# Nanobody swaps against a bacterial beta-ketoacyl-ACP reductase

Target, beta-ketoacyl-ACP reductase: MIKERKGKIIFLSSVVATSGNAGQVNYCASKAGIEAMCKSIAREVSHRGITVNCVAPGFISTEMTDDLPSELKEKLAEAIPMNRFGSPQDVAEAVFFLSSEKASYITGTVLNVNGGMLMS

Starting nanobody: QVQLVESGGGLVQAGGSLRLSCAASGSVSADAIFGWYRQAPGKQRELVAAIMGEGLIVYADSVKGRFTISRDNAKNTVYLQMNSLKPGDTAVYYCNLHNFPDGKNYEYWGQGTQVTVSS

A model of the two together, with the target as the first chain:
């Protein structure tokens, strides 16, 4: 998703919507591709004062995850270093920050919002 | 609709190995959760292992280090490699799927495959 406001472009590398029948290999390649595209576009447009960044969500608590058995939810949350799923609000705050004037010197970066899941 | 078919169960001596397979027919979302559960006679069904999305993997404490769950997304198939089997691992093993094709949780179970570990 691309959002433009005063020269701000933000990509979502979309783990929140790991939907579709892509599989792990396709997901990893697509994520890496989006991140590389983000950096390439950032280089092309930085002289215009336009920032380009990517938000990479981890596992986000949604209506679909609320229906999981509690034993499974607990085990999955334990596997995340922060011991909880992220929320849609966690992702929204990251997008809001990168869209703001306070992020005007930030471009070409991938901001992980994943509770530490991707550290290894 | 999704159907789950387990295979690979059987009789094995303690210390032996078995590999269970579960093939899913139909459309399976990339964020689906495959799980293996087991139920011994007279006991409640319990979680053995689960794999979510890009490889977030969890195990029951009783099997950690001995069992390995894996997924082949091209075949919509999940595997459970069971090593160092003990008589206490004797149970019917069930494949489970939580599928999210429209954001709602649709739960499916296989028919089960018997694993018997002799001492």
């Amino acid at each position: 998703m691309i959002k433009e406001r005063k020269g701000k472009i933000i990509f979502l590398s979309s783990v929140v919507a790991t939907s579709g029948n892509a599989g792990q290999v396709n997901y990893c390649a697509s994520k890496a591709g989006i991140e590389a595209m983000c950096k390439s576009i950032a280089r092309e447009v930085s002289h215009r004062g336009i920032t380009v960044n990517c938000v990479a969500p981890g596992f986000i608590s949604t209506e679909m995850t609320d229906d999981l058995p509690s034993e499974l939810k607990e085990k999955l949350a334990e596997a995340i270093p922060m011991n909880r799923f992220g929320s849609p609000q966690d992702v929204a705050e990251a997008v809001f920050f990168l869209s703001s004037e306070k992020a005007s010197y930030i471009t070409g970066t991938v901001l992980n919002v994943n509770g530490g899941m991707l550290m290894s | 609709q999704v159907q789950l078919v387990e295979s690979g169960g059987g009789l094995v001596q303690a210390g032996g190995s078995l590999r269970l397979s579960c093939a899913a027919s139909g459309s399976v979302s990339a964020d689906a959760i495959f799980g293996w559960y087991r139920q011994a006679p007279g006991k409640q069904r319990e979680l053995v292992a689960a794999i979510m999305g890009e490889g977030l993997i969890v195990y029951a404490d009783s099997v950690k280090g001995r069992f390995t769950i894996s997924r082949d997304n091209a075949k919509n198939t999940v595997y459970l490699q069971m090593n160092s089997l003990k008589p206490g691992d004797t149970a019917v093993y069930y494949c489970n799927l939580h599928n999210f094709p429209d954001g709602k949780n649709y739960e499916y179970w296989g028919q089960g495959t018997q694993v018997t570990v002799s001492s």

The site is a largely helical patch where the target's hydrophobic Phe59, Met64, Leu68, Leu72 and Leu76 lie alongside charged Asp67, Glu71 and Lys75. All three binder CDR loops touch it, as do framework Leu47 and Asp61. Numbering is sequential along each chain, without an antibody scheme. Structures and binding outcomes alike are computed, with no experiment behind them.

## CDR3 and CDR2 at Met64 and Phe59

The first mutant swaps CDR3 Phe100, which rests on target Met64, to Tyr. Its affinity is estimated to be close to the starting design's, so Phe stays. Tyr adds a hydrogen bond to the Met64 backbone, but the binder shifts and its His98 leaves target Pro69, perhaps cancelling the benefit.

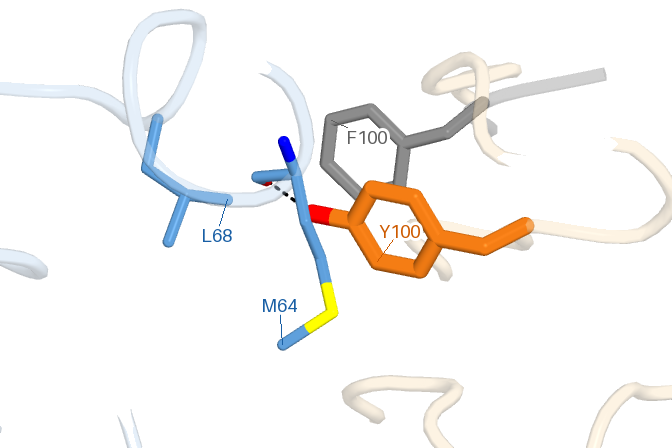
Phe100 to Tyr near target Met64 and Leu68, with the old side chain gray, the new one orange and target residues blue. Dashes in these pictures mark polar contacts in a single prediction; a bond that most other predictions lack is treated as absent in the text.

Phe100 to Tyr is next paired with Gly55 to Leu, at a CDR2 position lacking steady contact. For this binder, predicted association is disfavored relative to the start. No reliable binding geometry emerges to explain why.

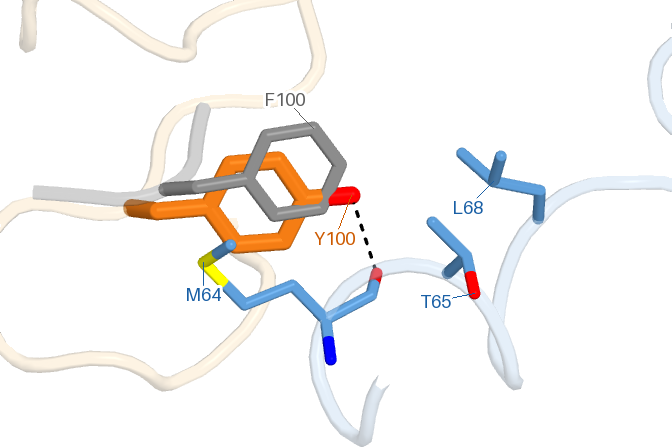
Phe100 to Tyr near target Met64, Thr65 and Leu68.

CDR2 Met52 lies against target Phe59 and Leu76. Consider Met52 to Phe, which is predicted to improve binding and becomes the current lead. The ring meets target Val16, Phe59 and Met117, while a shift brings binder Ile33 onto Phe59. This wider hydrophobic packing may explain the gain.

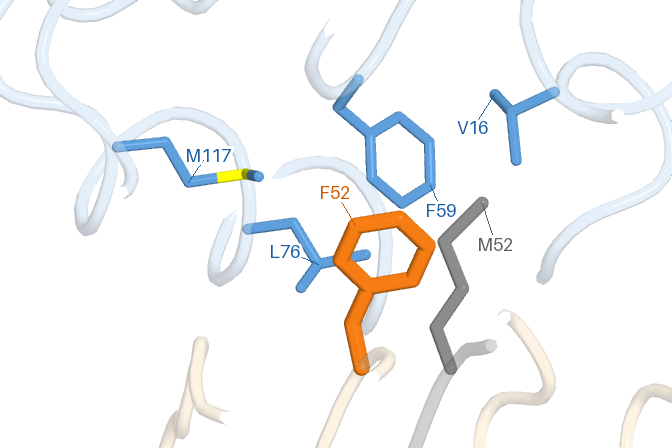
Met52 to Phe among target Val16, Phe59, Leu76 and Met117.

Phe52 to Leu replaces that ring. Relative to the current lead, it weakens the modelled association. Leu keeps only target Phe59, probably lacking the reach for Val16 and Met117.

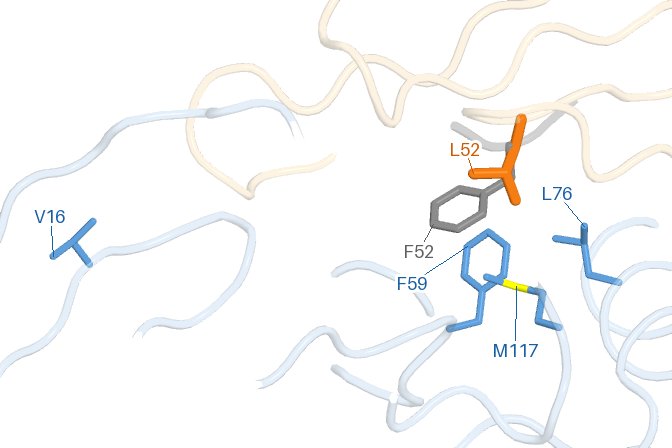
Phe52 to Leu among target Val16, Phe59, Leu76 and Met117.

Phe52 to Leu returns with Ala30 to Gly in CDR1, and Phe100 to Lys and Pro101 to Arg in CDR3. Phe100 touches target Met64; Ala30 and Pro101 have no steady partner. Introduce all four and what you get is a large decline in predicted binding. The binder has no dependable placement, and no single swap can be blamed.

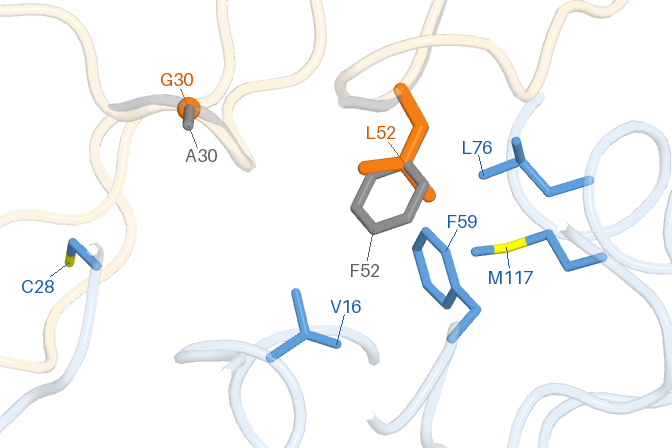
Phe52 to Leu and Ala30 to Gly, laid onto the earlier pose, with target Val16, Cys28, Phe59 and Met117.

## The Asp67 to Ile80 stretch and its neighbors

Val58 to Ala trims a CDR2 residue lying on target Lys75 and Leu76, while Asn105 to Arg lengthens a CDR3 residue grazing Met64, Asp67 and Leu68. This mutant is expected to bind better, and both swaps carry forward. Ala keeps Val's partners, while Arg hydrogen-bonds to the Asp67 backbone and lies along Asp67 and Leu68. Binder Ile33, Leu56 and His98 also gain packing. Arg's reach may help, though neither swap is tested alone.

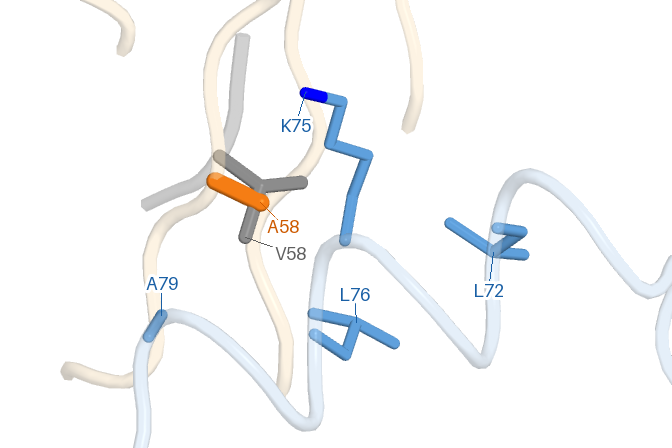
Val58 to Ala near target Leu72, Lys75, Leu76 and Ala79.

The next mutant spans all three loops: Val28 to Trp, Asp31 to Tyr, Ala50 to Asn and Gly103 to Ser. Asp31 hydrogen-bonds to target Ser14 and touches Val16; the others only brush the target. Affinity is estimated to be far lower than the current lead's. Added CDR1 bulk might be responsible, but the complex is too uncertain to tell.

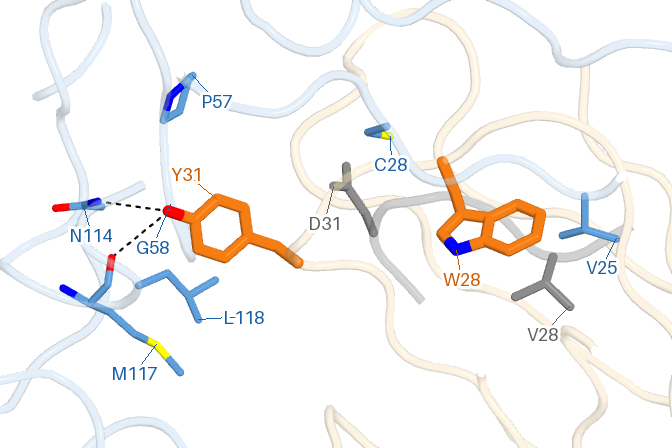
Asp31 to Tyr and Val28 to Trp, with target Val25, Cys28, Met117 and Leu118.

Ser29 to Tyr, at a CDR1 position without steady contact, accompanies Leu56 to Arg in CDR2. Leu56 nestles among target Phe59, Leu76, Ala79, Ile80 and Met117. For the binder carrying both, computed association is strongly disfavored. It finds no convincing position, plausibly because a charge suits that hydrophobic pocket poorly.

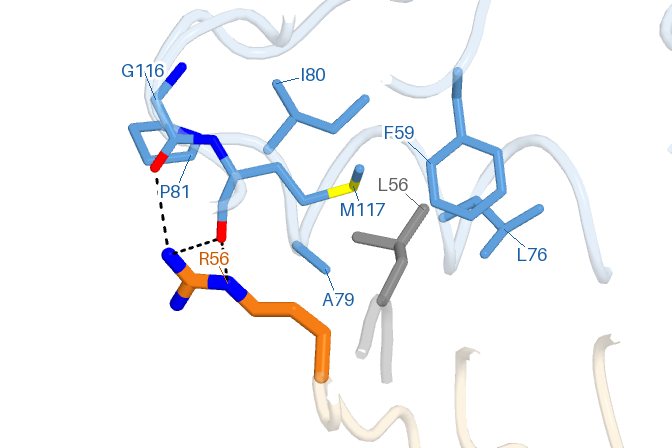
Leu56 to Arg near target Phe59, Leu76, Ala79, Ile80 and Met117.

CDR2 Ala50 just grazes target Leu72. Consider Ala50 to Glu, which is predicted to worsen binding. Glu reaches Leu72 and Leu76, but the binder moves, and its Leu47, Leu56 and Ala58 each lose some packing. A larger, charged group seems to disturb this nonpolar seam.

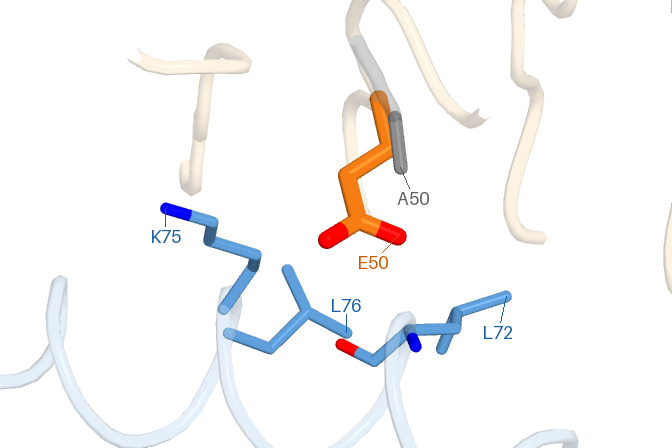
Ala50 to Glu near target Leu72, Lys75 and Leu76.

Leu56 to Tyr and Arg105 to Met alter both the pocket residue and the partner of target Asp67 and Leu68. Relative to the current lead, they greatly weaken the modelled association. No trustworthy pose results; Tyr's hydroxyl may fit the pocket badly, but its effect is not isolated.

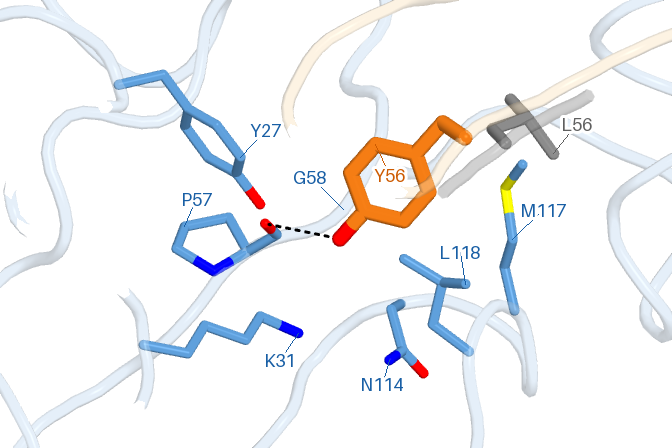
Leu56 to Tyr, with target Tyr27, Lys31, Met117 and Leu118.

## CDR1 and CDR2 around Phe59 and Val16

Binder Phe52 now touches target Gly58, Phe59 and Met117. Swap Phe52 back to Met and what you get is no clear shift in predicted binding, so Phe stays. The binder resettles with Met against target Phe59, Leu76 and Phe85, suggesting that a long, flexible chain can find comparable packing in this background.

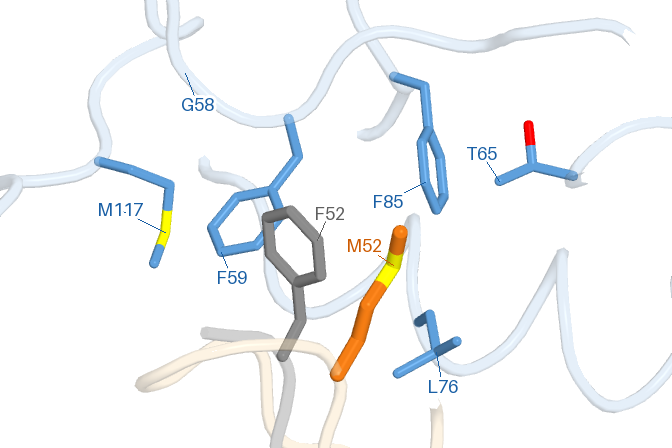
Phe52 to Met near target Gly58, Phe59, Leu76, Phe85 and Met117.

Asp31 to Phe, Leu56 to Phe, Ile57 to Leu and Arg105 to Gly come together. The old residues meet target Ser14 and Val16, the pocket, Ala79 (faintly), and Asp67 and Leu68, respectively. The mutant is expected to bind far worse. In a shifted pose, Phe31 rests on Ser14 and Val15, Phe56 keeps the pocket contacts, Leu57 stays marginal and Gly105 loses contact. Lost hydrogen bonds may contribute, as may binder Asp61 nearing target Glu78.

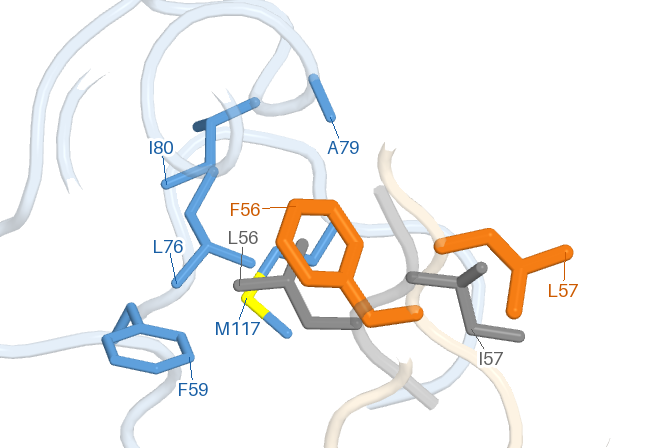
Leu56 to Phe and Ile57 to Leu near target Phe59, Leu76, Ala79, Ile80 and Met117.

Ile33 to Thr changes a CDR1 residue seated on target Phe59, Leu68 and Leu72. Affinity is estimated to be lower than the current lead's. Thr only skims the two leucines and the binder shifts, suggesting that this spot prefers a nonpolar side chain.

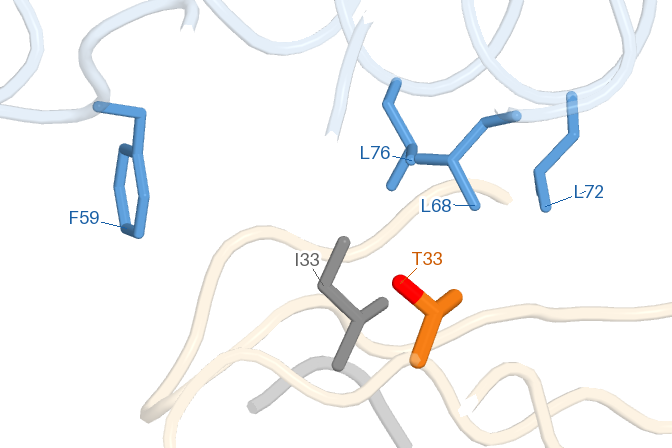
Ile33 to Thr near target Phe59, Leu68, Leu72 and Leu76.

Another mutant combines Asp31 to Glu, Phe52 to Asn, Tyr59 to Phe and Arg105 to Thr. Binder Tyr59, in CDR2, grazes target Lys75; the others hold the contacts just described. Predicted association is on par with the current lead, which stays. Glu31 touches target Val16, Asn52 scarcely reaches target Phe59, and Thr105 touches Asp67 and hydrogen-bonds to the Met64 backbone. Gains may offset losses, including a new backbone hydrogen bond between binder Leu47 and target Glu71.

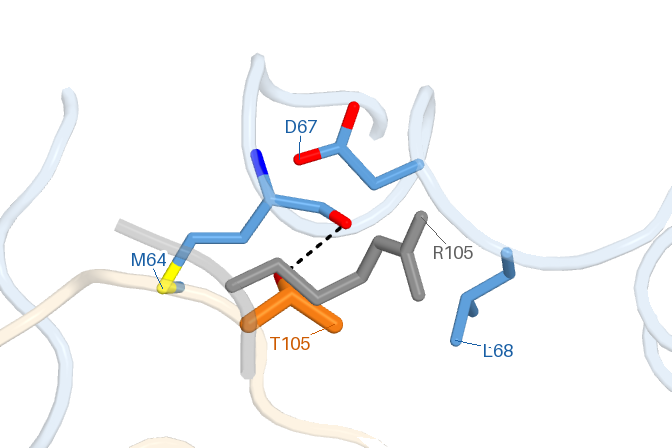
Arg105 to Thr near target Met64, Asp67 and Leu68.

Binder Asp31 still bonds to target Ser14 and touches Val16. Consider Asp31 to Leu, which leaves predicted binding about the same and is not kept. Leu lies against Val15 and Val16, apparently trading the hydrogen bond for packing of similar worth.

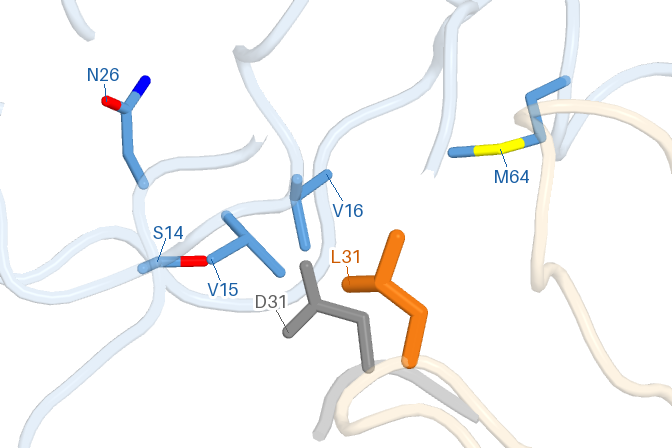
Asp31 to Leu near target Ser14, Val15 and Val16.

## The CDR2 turn beside Met117

Ile33 to Val, at the contact with target Phe59, Leu68 and Leu72, joins Glu54 to Thr, Gly55 to Val and Ile57 to Lys, at CDR2 positions with little or no contact. Relative to the current lead, these swaps strengthen the modelled association, and all carry forward. Val55 reaches target Met117 and Leu118, Val33 keeps Phe59 and Leu72, and binder Phe100 gains Thr65. Thr54 and Lys57 remain peripheral. The new hydrophobic contact is a plausible cause, though no swap is isolated.

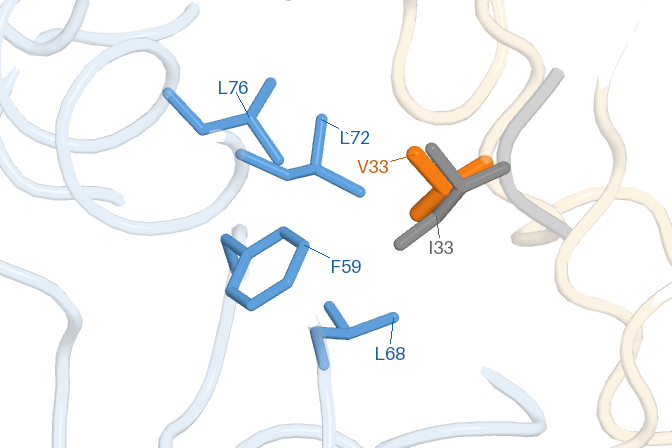
Ile33 to Val near target Phe59, Leu68, Leu72 and Leu76.

Val55 to Leu enlarges the residue on target Met117 and Leu118, alongside Asp102 to Tyr at a CDR3 position with no steady partner. The mutant is expected to bind worse. Leu55 retains only Leu118 and Tyr102 finds no lasting contact, so compact Val may fit the turn better.

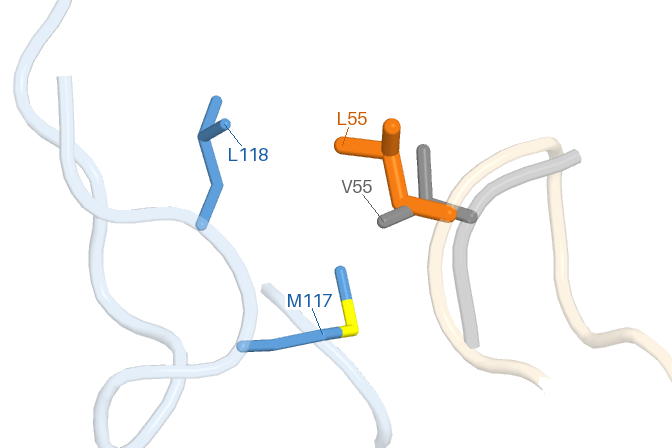
Val55 to Leu near target Met117 and Leu118.

## The whole interface

The best design overall: QVQLVESGGGLVQAGGSLRLSCAASGSVSADAVFGWYRQAPGKQRELVAAIFGTVLKAYADSVKGRFTISRDNAKNTVYLQMNSLKPGDTAVYYCNLHNFPDGKRYEYWGQGTQVTVSS

It carries Ile33 to Val, Met52 to Phe, Glu54 to Thr, Gly55 to Val, Ile57 to Lys, Val58 to Ala and Asn105 to Arg. It is predicted to bind far better than the start, with moderate confidence in the interface.

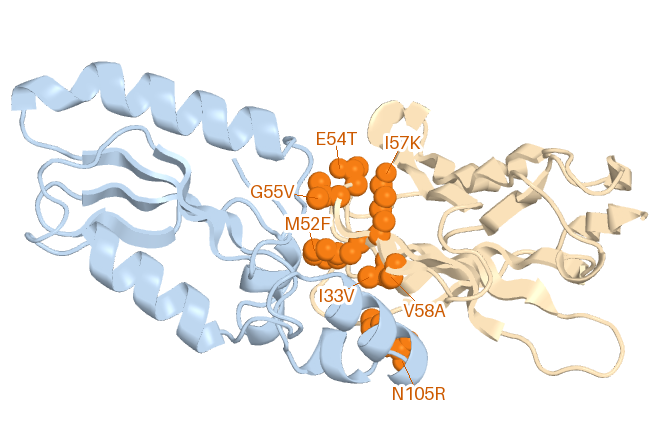
The final complex, with the target pale blue, the binder pale orange and side chains that differ from the start as orange spheres.

The predictions favor a hydrophobic binder surface centered on target Phe59: Leu56 in the pocket, Val or Ile at 33, Val55 against Met117 and Leu118, and small Ala at 50 and 58. Position 52 accepts Phe or, in a later background, Met; Leu fares worse, while Asn is tolerated alongside other swaps.

At the rim, they favor an aromatic residue at 100 on target Met64 and a side chain at 105 that can hydrogen-bond to the target backbone. In the final model, binder Arg105 also forms a salt bridge with Asp67, as binder Asp61 does with Lys75, while binder Leu47 and His98 supply flanking packing. Position 31 accepts Asp or Leu.

The predictions argue against Thr at 33 and Glu at 50. Less certainly, because other swaps accompany them, they also discourage charged or aromatic residues at 56, Leu at 55, and Gly or Met at 105.